Engineer: The target is a bacterial SnoaL-like domain-containing protein, with this sequence: MRKLCLLSLLLMTVSCNQSVQMTEDAAIAKLQEFFELLDIEQYNKNVLAEVVTDDFHIFEMGQDFTLDAFDAFIQEAAKTTVSTSWTLSDFVVSIDGHSAHLAYLNEGLFETTEQTLIHSRWMESAYMVVQDDVIKLKFLQSDLVNREVETRVGW

The starting design is a 66-residue minibinder: SLLNHLTKEETREEARKILEENGFTEEETEELLRALDGYPDDDEVGKEYFMIWIGAQVALFEAARQ

The two are predicted to dock like this:
Amino acid sequence: MRKLCLLSLLLMTVSCNQSVQMTEDAAIAKLQEFFELLDIEQYNKNVLAEVVTDDFHIFEMGQDFTLDAFDAFIQEAAKTTVSTSWTLSDFVVSIDGHSAHLAYLNEGLFETTEQTLIHSRWMESAYMVVQDDVIKLKFLQSDLVNREVETRVGW
Amino acid sequence: SLLNHLTKEETREEARKILEENGFTEEETEELLRALDGYPDDDEVGKEYFMIWIGAQVALFEAARQ
């Protein structure tokens, strides 16, 4: 009796160690987190580095950005950017074991120091993997659909 | 300032000047300037994006020299 109870307790403690599962909801949540970390008021390269793979790449506007190149771009853009926001929608998610692909729409709203509002719309593709029991982005690509610019003139 | 209202040709020449002043070779400069070829002539925000990207290239170049 006592030996069987001890074995049951040991089995229960072993079963509490679950690995991260790549699910549709987890993939969408990680993608949302990536864009939240890009918010200009909160952006930090070391924080962003925790959610991407070491070989992470972004294809955007005909350029291939490593994390370092993307950081340099964000730092340069930050000199003239007051606010940023991204709204993701229309997700199509494909799960394959420990990886996921997402196709989705992205709408960006950006305010500049020169009182310009920029509305950008993209069709995007993202690929992510489980690495070291963490979901990380491995690749992102943006295809610009349109961009609208409004200049606000004060009096 | 983001909006300089430069033509594509003027944008290319401004970027060339910046790159050369920061020690890029002629070959390196022309390779980077090729990125502008993909932008429409009347895309003011795209030309600004290109100039931000050029500034980022200068920053990466400076970091690599340290």

How does it sit?

Analyst: Every structure and outcome here is computed, and none is measured. The binder makes contact mostly through its third helix. Its I52, A56 and L60 lie along a target helix bearing A69, A72, F73, E76 and A77. Binder Y49 meets target E60, M61 and F73, while W53 meets Q63, F65 and F73. Binder V45 rests on the target's strand residues I118, R147 and V149, and Y39, in a loop, touches target M61.

Engineer: That design is our reference. One variant combines L2N, I52V and L60Y. Binder L2 grazes target E114, I52 lies against F73, E76 and A77, and L60 against A69 and A72. Is binding worse or better?

Analyst: Far worse, by prediction, and no reliable pose emerges. Valine may leave a gap and tyrosine may crowd the target helix, but the three changes cannot be judged separately.

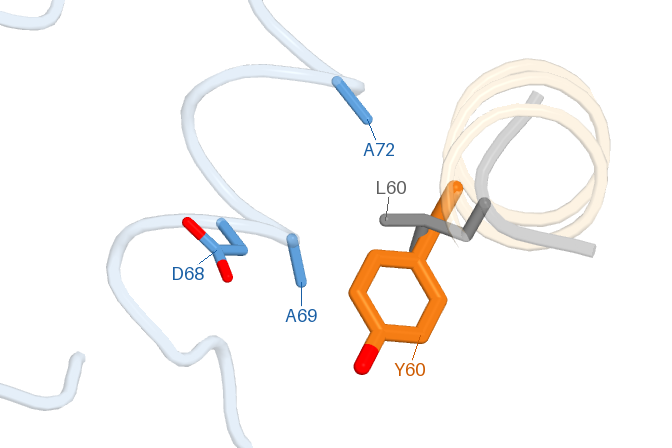
L60Y near target D68, A69 and A72, with the old side chain in gray, the new one in orange and target residues in blue. Here and below, any dashes link polar atoms that lie close in one sampled model; a bond that most other predictions lack is treated as absent in the text.

Engineer: How does A56Y compare with the reference? That alanine faces target A72 and F73.

Analyst: It probably underperforms by a wide margin, and the binder cannot be placed with confidence. A methyl group likely lets the two helices sit close, where a tyrosine ring would force them apart.

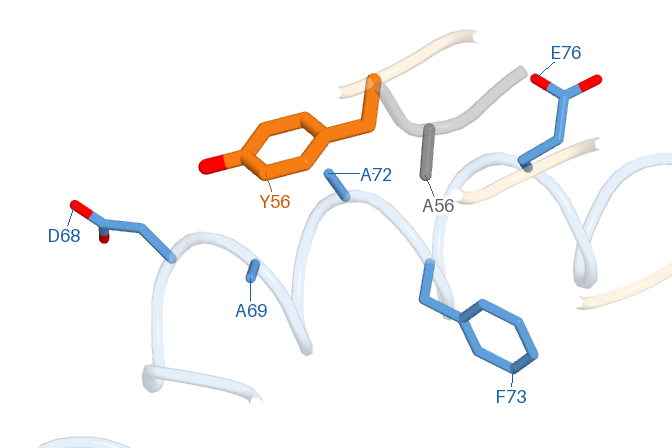
A56Y beside target A72, F73 and E76.

Engineer: Would L2Y, Y49H and I52Q make the binder better? L2 brushes target E114, Y49 covers E60, M61 and F73, and I52 meets F73, E76 and A77.

Analyst: Probably not; it looks far worse, with no dependable pose. Two neighbors of target F73 become more polar at once, which could spoil hydrophobic packing, though no single change can be blamed.

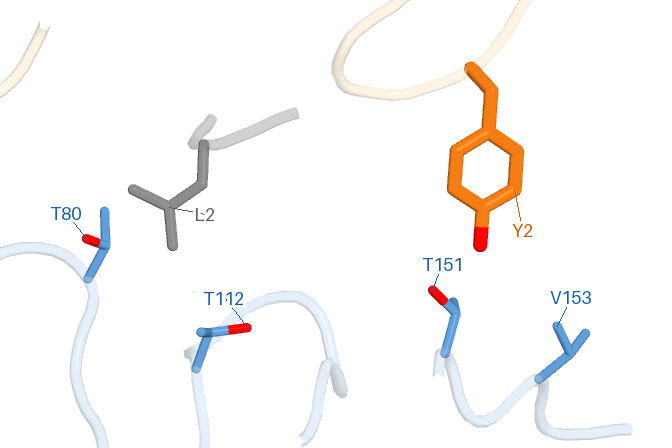
L2Y near target T80 and T112, with the variant laid onto the earlier design's pose.

Engineer: What does I52L alone do to binding? The isoleucine sits in helix 3, against target F73, E76 and A77.

Analyst: It is predicted to impair binding severely. Leucine reaches the same residues, binder Y39 gains a hydrogen bond to the backbone of target M61, and binder V45 picks up L144. However, binder W53 loses its contact with F73. Moving the side chain's branch point may disturb the fit around that ring, even with size and hydrophobicity preserved.

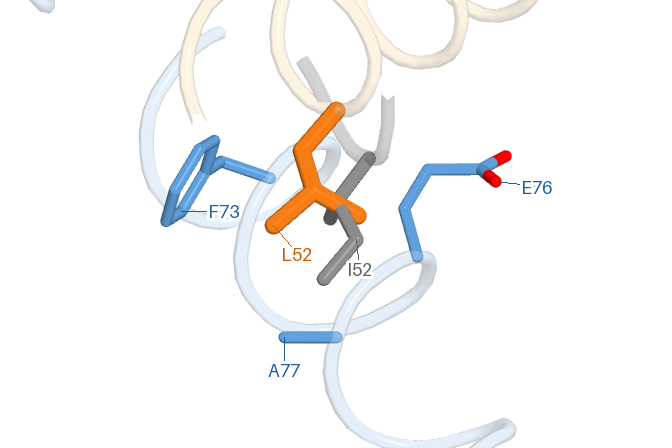
I52L against target F73, E76 and A77.

Engineer: Binder A35, in helix 2, only just reaches target Q63. Is binding worse or better with A35K?

Analyst: The prediction is worse. Lysine also only skims Q63. Elsewhere, binder Y39 hydrogen-bonds to the backbone of target M61, and binder E48 forms a salt bridge with target R147. These contacts do not explain the decline.

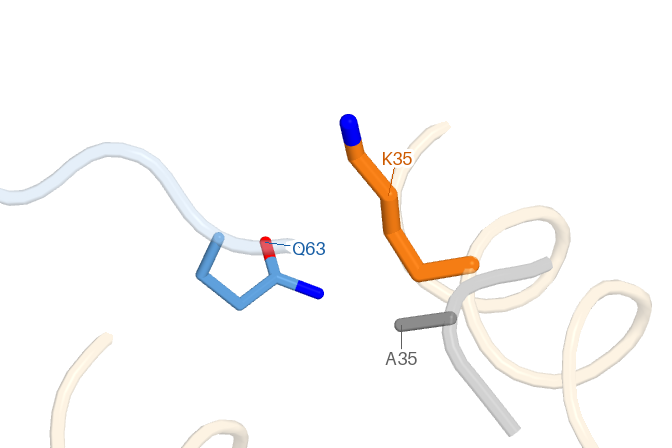
A35K near target Q63.

Engineer: How does Y49K fare against the reference? The tyrosine lies across target E60, M61 and F73.

Analyst: It probably falls far short, and its pose is uncertain. Lysine might seem a good partner for E60, but the site also includes methionine and phenylalanine. A flexible, charged chain is likely a poor substitute for a broad ring against those.

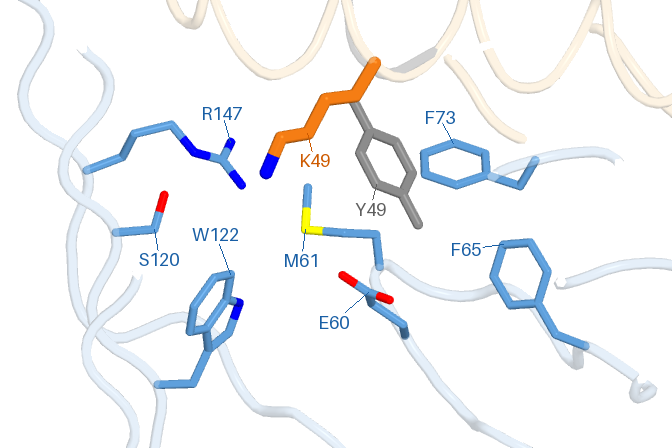
Y49K among target E60, M61 and F73, with the variant laid onto the earlier design's pose.

Engineer: Would L2Q, V45T and Y49R together help? L2 grazes target E114, V45 rests on I118, R147 and V149, and Y49 on E60, M61 and F73.

Analyst: Probably not; it looks much worse, and no trustworthy pose appears. Arginine again puts a charge in the tyrosine's place, while threonine brings a hydroxyl to a largely hydrophobic patch. Either could contribute, and L2Q cannot be excluded.

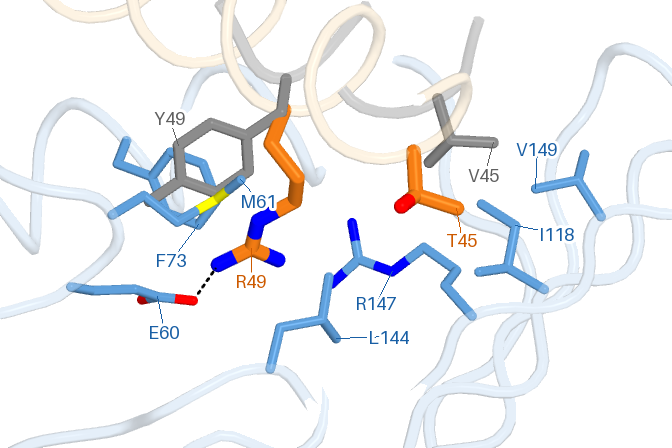
Y49R and V45T with target E60, M61, F73, I118, R147 and V149.

Engineer: Explain what L60D does. The leucine covers target A69 and A72.

Analyst: It is expected to impair binding greatly, leaving the binder's placement in doubt. The two alanines offer a nonpolar surface with nothing to stabilize a charge, and nearby target D68 may also repel the aspartate.

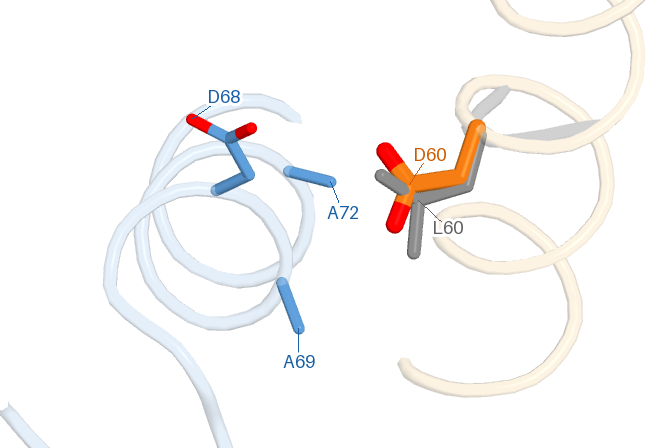
L60D near target D68, A69 and A72, with the variant laid onto the earlier design's pose.

Engineer: Is binding worse or better with S1Y, I52L and G55N? Binder S1 brushes target E114, I52 meets F73, E76 and A77, and G55 scarcely reaches E76.

Analyst: Far worse in the model. Binder Y1 makes a backbone hydrogen bond with target T80 and lies against T112 and I118. N55 settles on E76, and L52 keeps the isoleucine's partners. I52L does badly on its own, so it may account for the loss, and the added contacts do not rescue it.

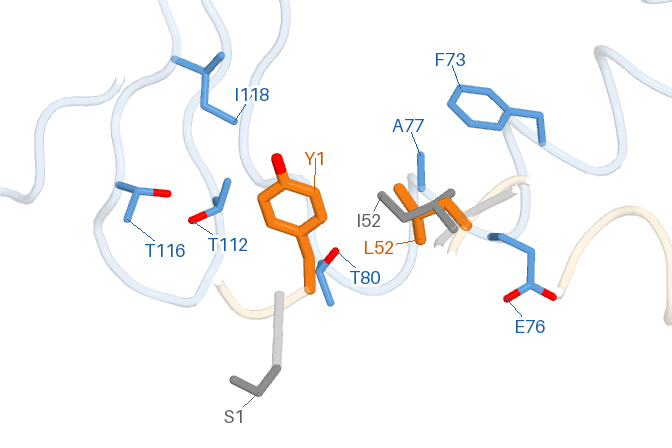
I52L and S1Y with target F73, E76, A77, T80, T112 and I118.

Engineer: How does G38I compare with the reference? This glycine in helix 2 has no consistent contact with the target.

Analyst: It probably outperforms the reference. Isoleucine reaches M61 in a target loop, which binder Y39 and Y49 also touch. It likely fills empty space and buries more of that hydrophobic methionine. G38I is carried forward, and this variant becomes the reference.

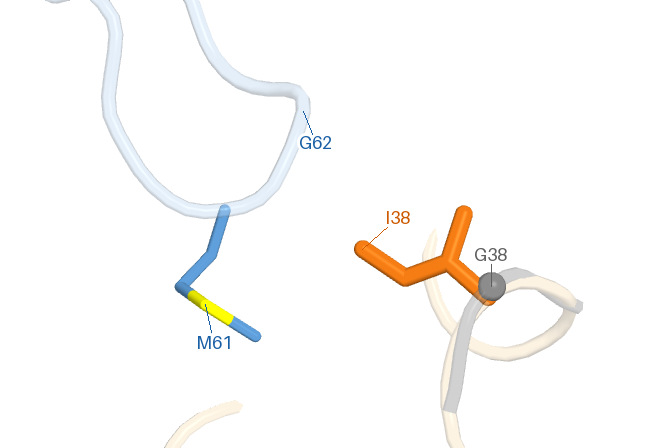
G38I beside target M61 and G62.

Engineer: Would L60K improve on that? The leucine still lies on target A69 and A72.

Analyst: Probably not; it looks far worse. Lysine touches both alanines, so the list of partners says little here. Since either charge fares badly at this position, the likelier explanation is the loss of leucine's hydrophobic bulk.

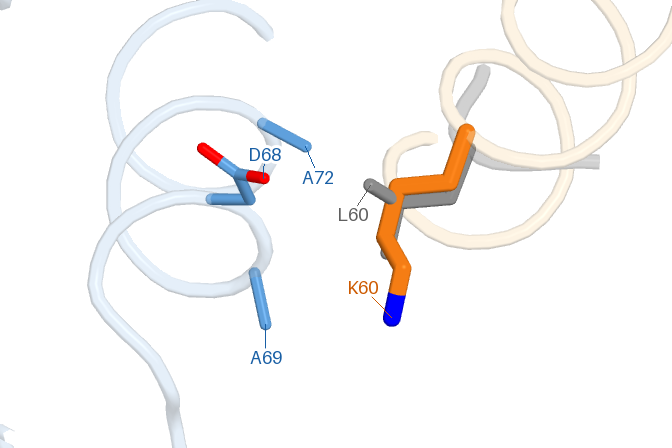
L60K near target D68, A69 and A72.

Engineer: What does L3A do to binding? In the reference, this loop residue contacts target V149.

Analyst: It leaves predicted binding about unchanged. Alanine makes no lasting contact, while binder V45 lies against V149 and binder L60 adds target D68. The leucine seems dispensable, perhaps because V45 can cover the same spot. The reference stays as it is.

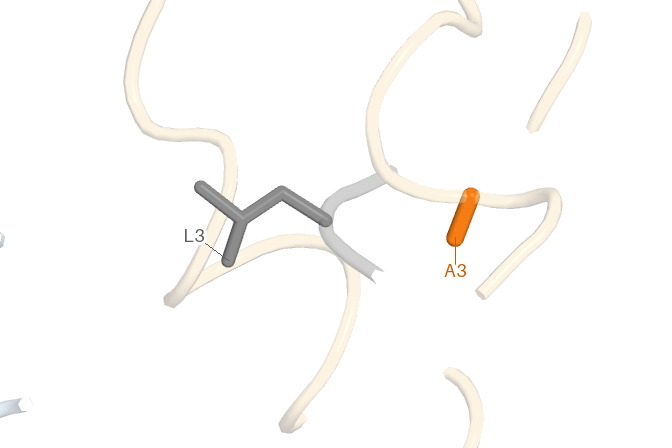
L3A, with the old binder laid onto the new pose and no target residue close enough to be drawn.

Engineer: Is binding worse or better with I38F, A56E and L60F? I38 touches target M61, A56 faces A72 and F73, and L60 covers A69 and A72.

Analyst: Much worse, as predicted binding goes, with no convincing pose. All three side chains grow. Glutamate at 56 is a plausible culprit, since that spot appears tight, but the effects are not separated.

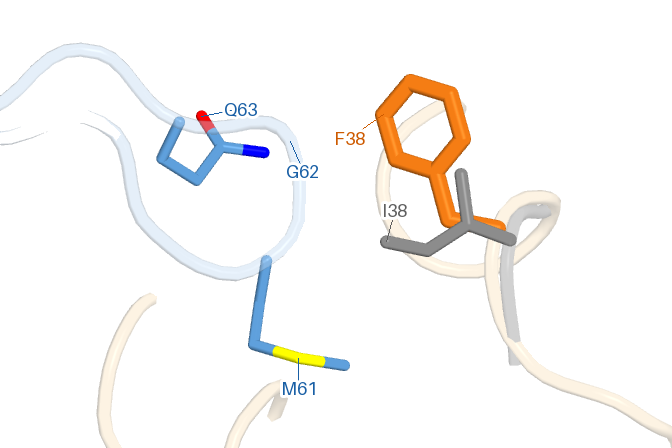
I38F near target M61, G62 and Q63, with the variant laid onto the earlier design's pose.

Engineer: Evaluate L3A, I38L and A56S together. L3 contacts target V149, I38 contacts M61, and A56 contacts A72 and F73.

Analyst: The variant probably underperforms the reference. A3 loses contact, with binder V45 again on V149. L38 only skims M61, G62 and Q63, while S56 keeps both of alanine's partners. L3A is about neutral alone, so suspicion falls on looser packing at 38, a hydroxyl in a nonpolar spot at 56, or both.

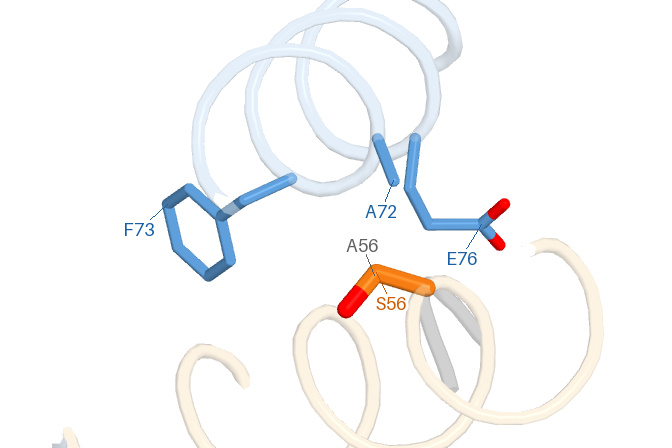
A56S against target A72, F73 and E76.

Engineer: Would L2F, A35V and L60F make the binder better? In this reference L2 lies on target T112, A35 grazes Q63, and L60 rests on A69 and A72.

Analyst: Probably not; it looks far worse, and the pose is unreliable. Every variant so far with a ring at 60 does badly, which could reflect crowding. Each carries other changes too, so that remains a guess.

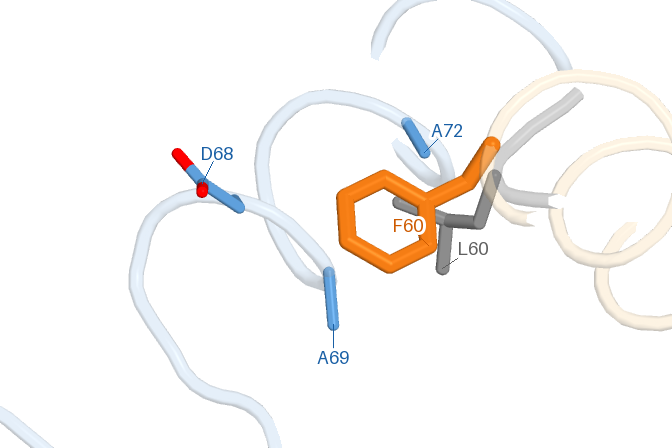
L60F near target D68, A69 and A72, with the variant laid onto the earlier design's pose.

Engineer: Binder D43, in a loop, forms a salt bridge with target R147. What does D43T do?

Analyst: It sharply impairs predicted binding, and no clear pose remains. Threonine has no charge to pair with the arginine, so the salt bridge likely helps anchor this end of the interface. Aspartate may also support the loop's shape.

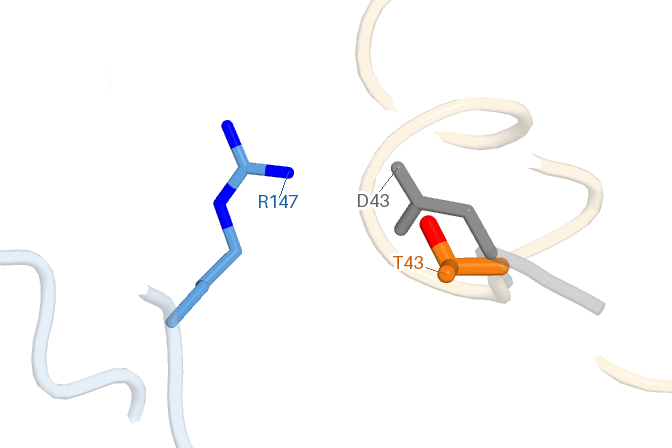
D43T near target R147, with the variant laid onto the earlier design's pose.

Engineer: Is binding worse or better with L3F, N4D and G55R? L3 contacts target V149, N4 has no steady partner, and G55 scarcely reaches E76.

Analyst: Better, by prediction, so all three are carried forward. Neither F3 nor D4 holds a contact with the target. R55 lies along target E76 and forms a salt bridge with it, and binder L60 adds D68. The new charge pair is the most plausible cause, and replacing glycine may also steady the helix, but no variant isolates G55R.

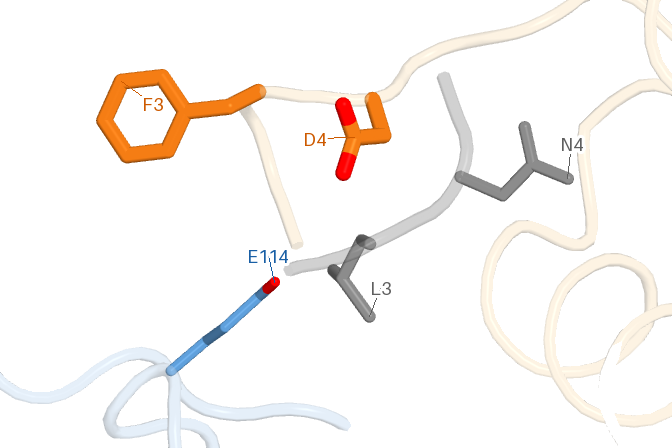
L3F and N4D near target E114, with the old binder laid onto the new pose.

Engineer: Which design comes out best overall?

Analyst: That one, which adds L3F, N4D, G38I and G55R to the starting design. It is predicted to bind better than the start, and its interface is modelled with confidence. Its sequence is: SLFDHLTKEETREEARKILEENGFTEEETEELLRALDIYPDDDEVGKEYFMIWIRAQVALFEAARQ

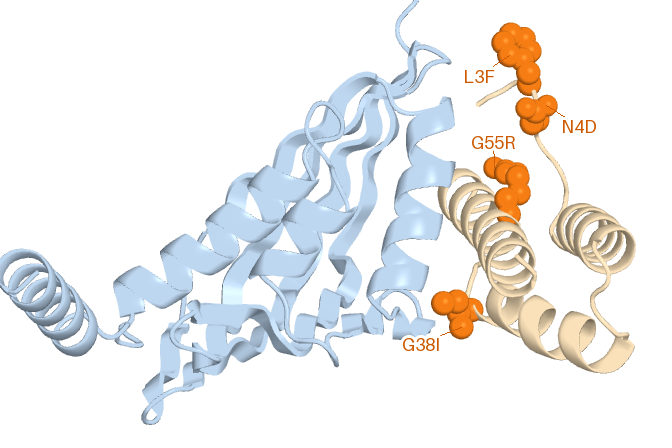
The whole final complex, with the target in pale blue, the binder in pale orange and the side chains that differ from the start as orange spheres.

Engineer: So what does this target want from a binder?

Analyst: The predictions favor a closely fitted hydrophobic face around target F73. On the binder, that means isoleucine at 52, a small alanine at 56, and leucine at 60 over target A69 and A72. Y49 supplies a ring against M61 and F73, and hydrogen-bonds to E60 in the final model. Isoleucine at 38 joins Y39 on M61. Binder W53 meets Q63, F65 and F73, and V45 covers I118, R147 and V149, though Y39 and W53 are never varied and V45 never alone.

Charges are favored where they have a partner at the edge: binder D43 with target R147 and, less certainly, binder R55 with target E76. The predictions argue against bulk at 56, charge at 49 or 60, lysine at 35, removing the aspartate at 43, and even the modest swap to leucine at 52. Position 3 appears tolerant, and extra contacts elsewhere do not seem to make up for a poorer fit in the core.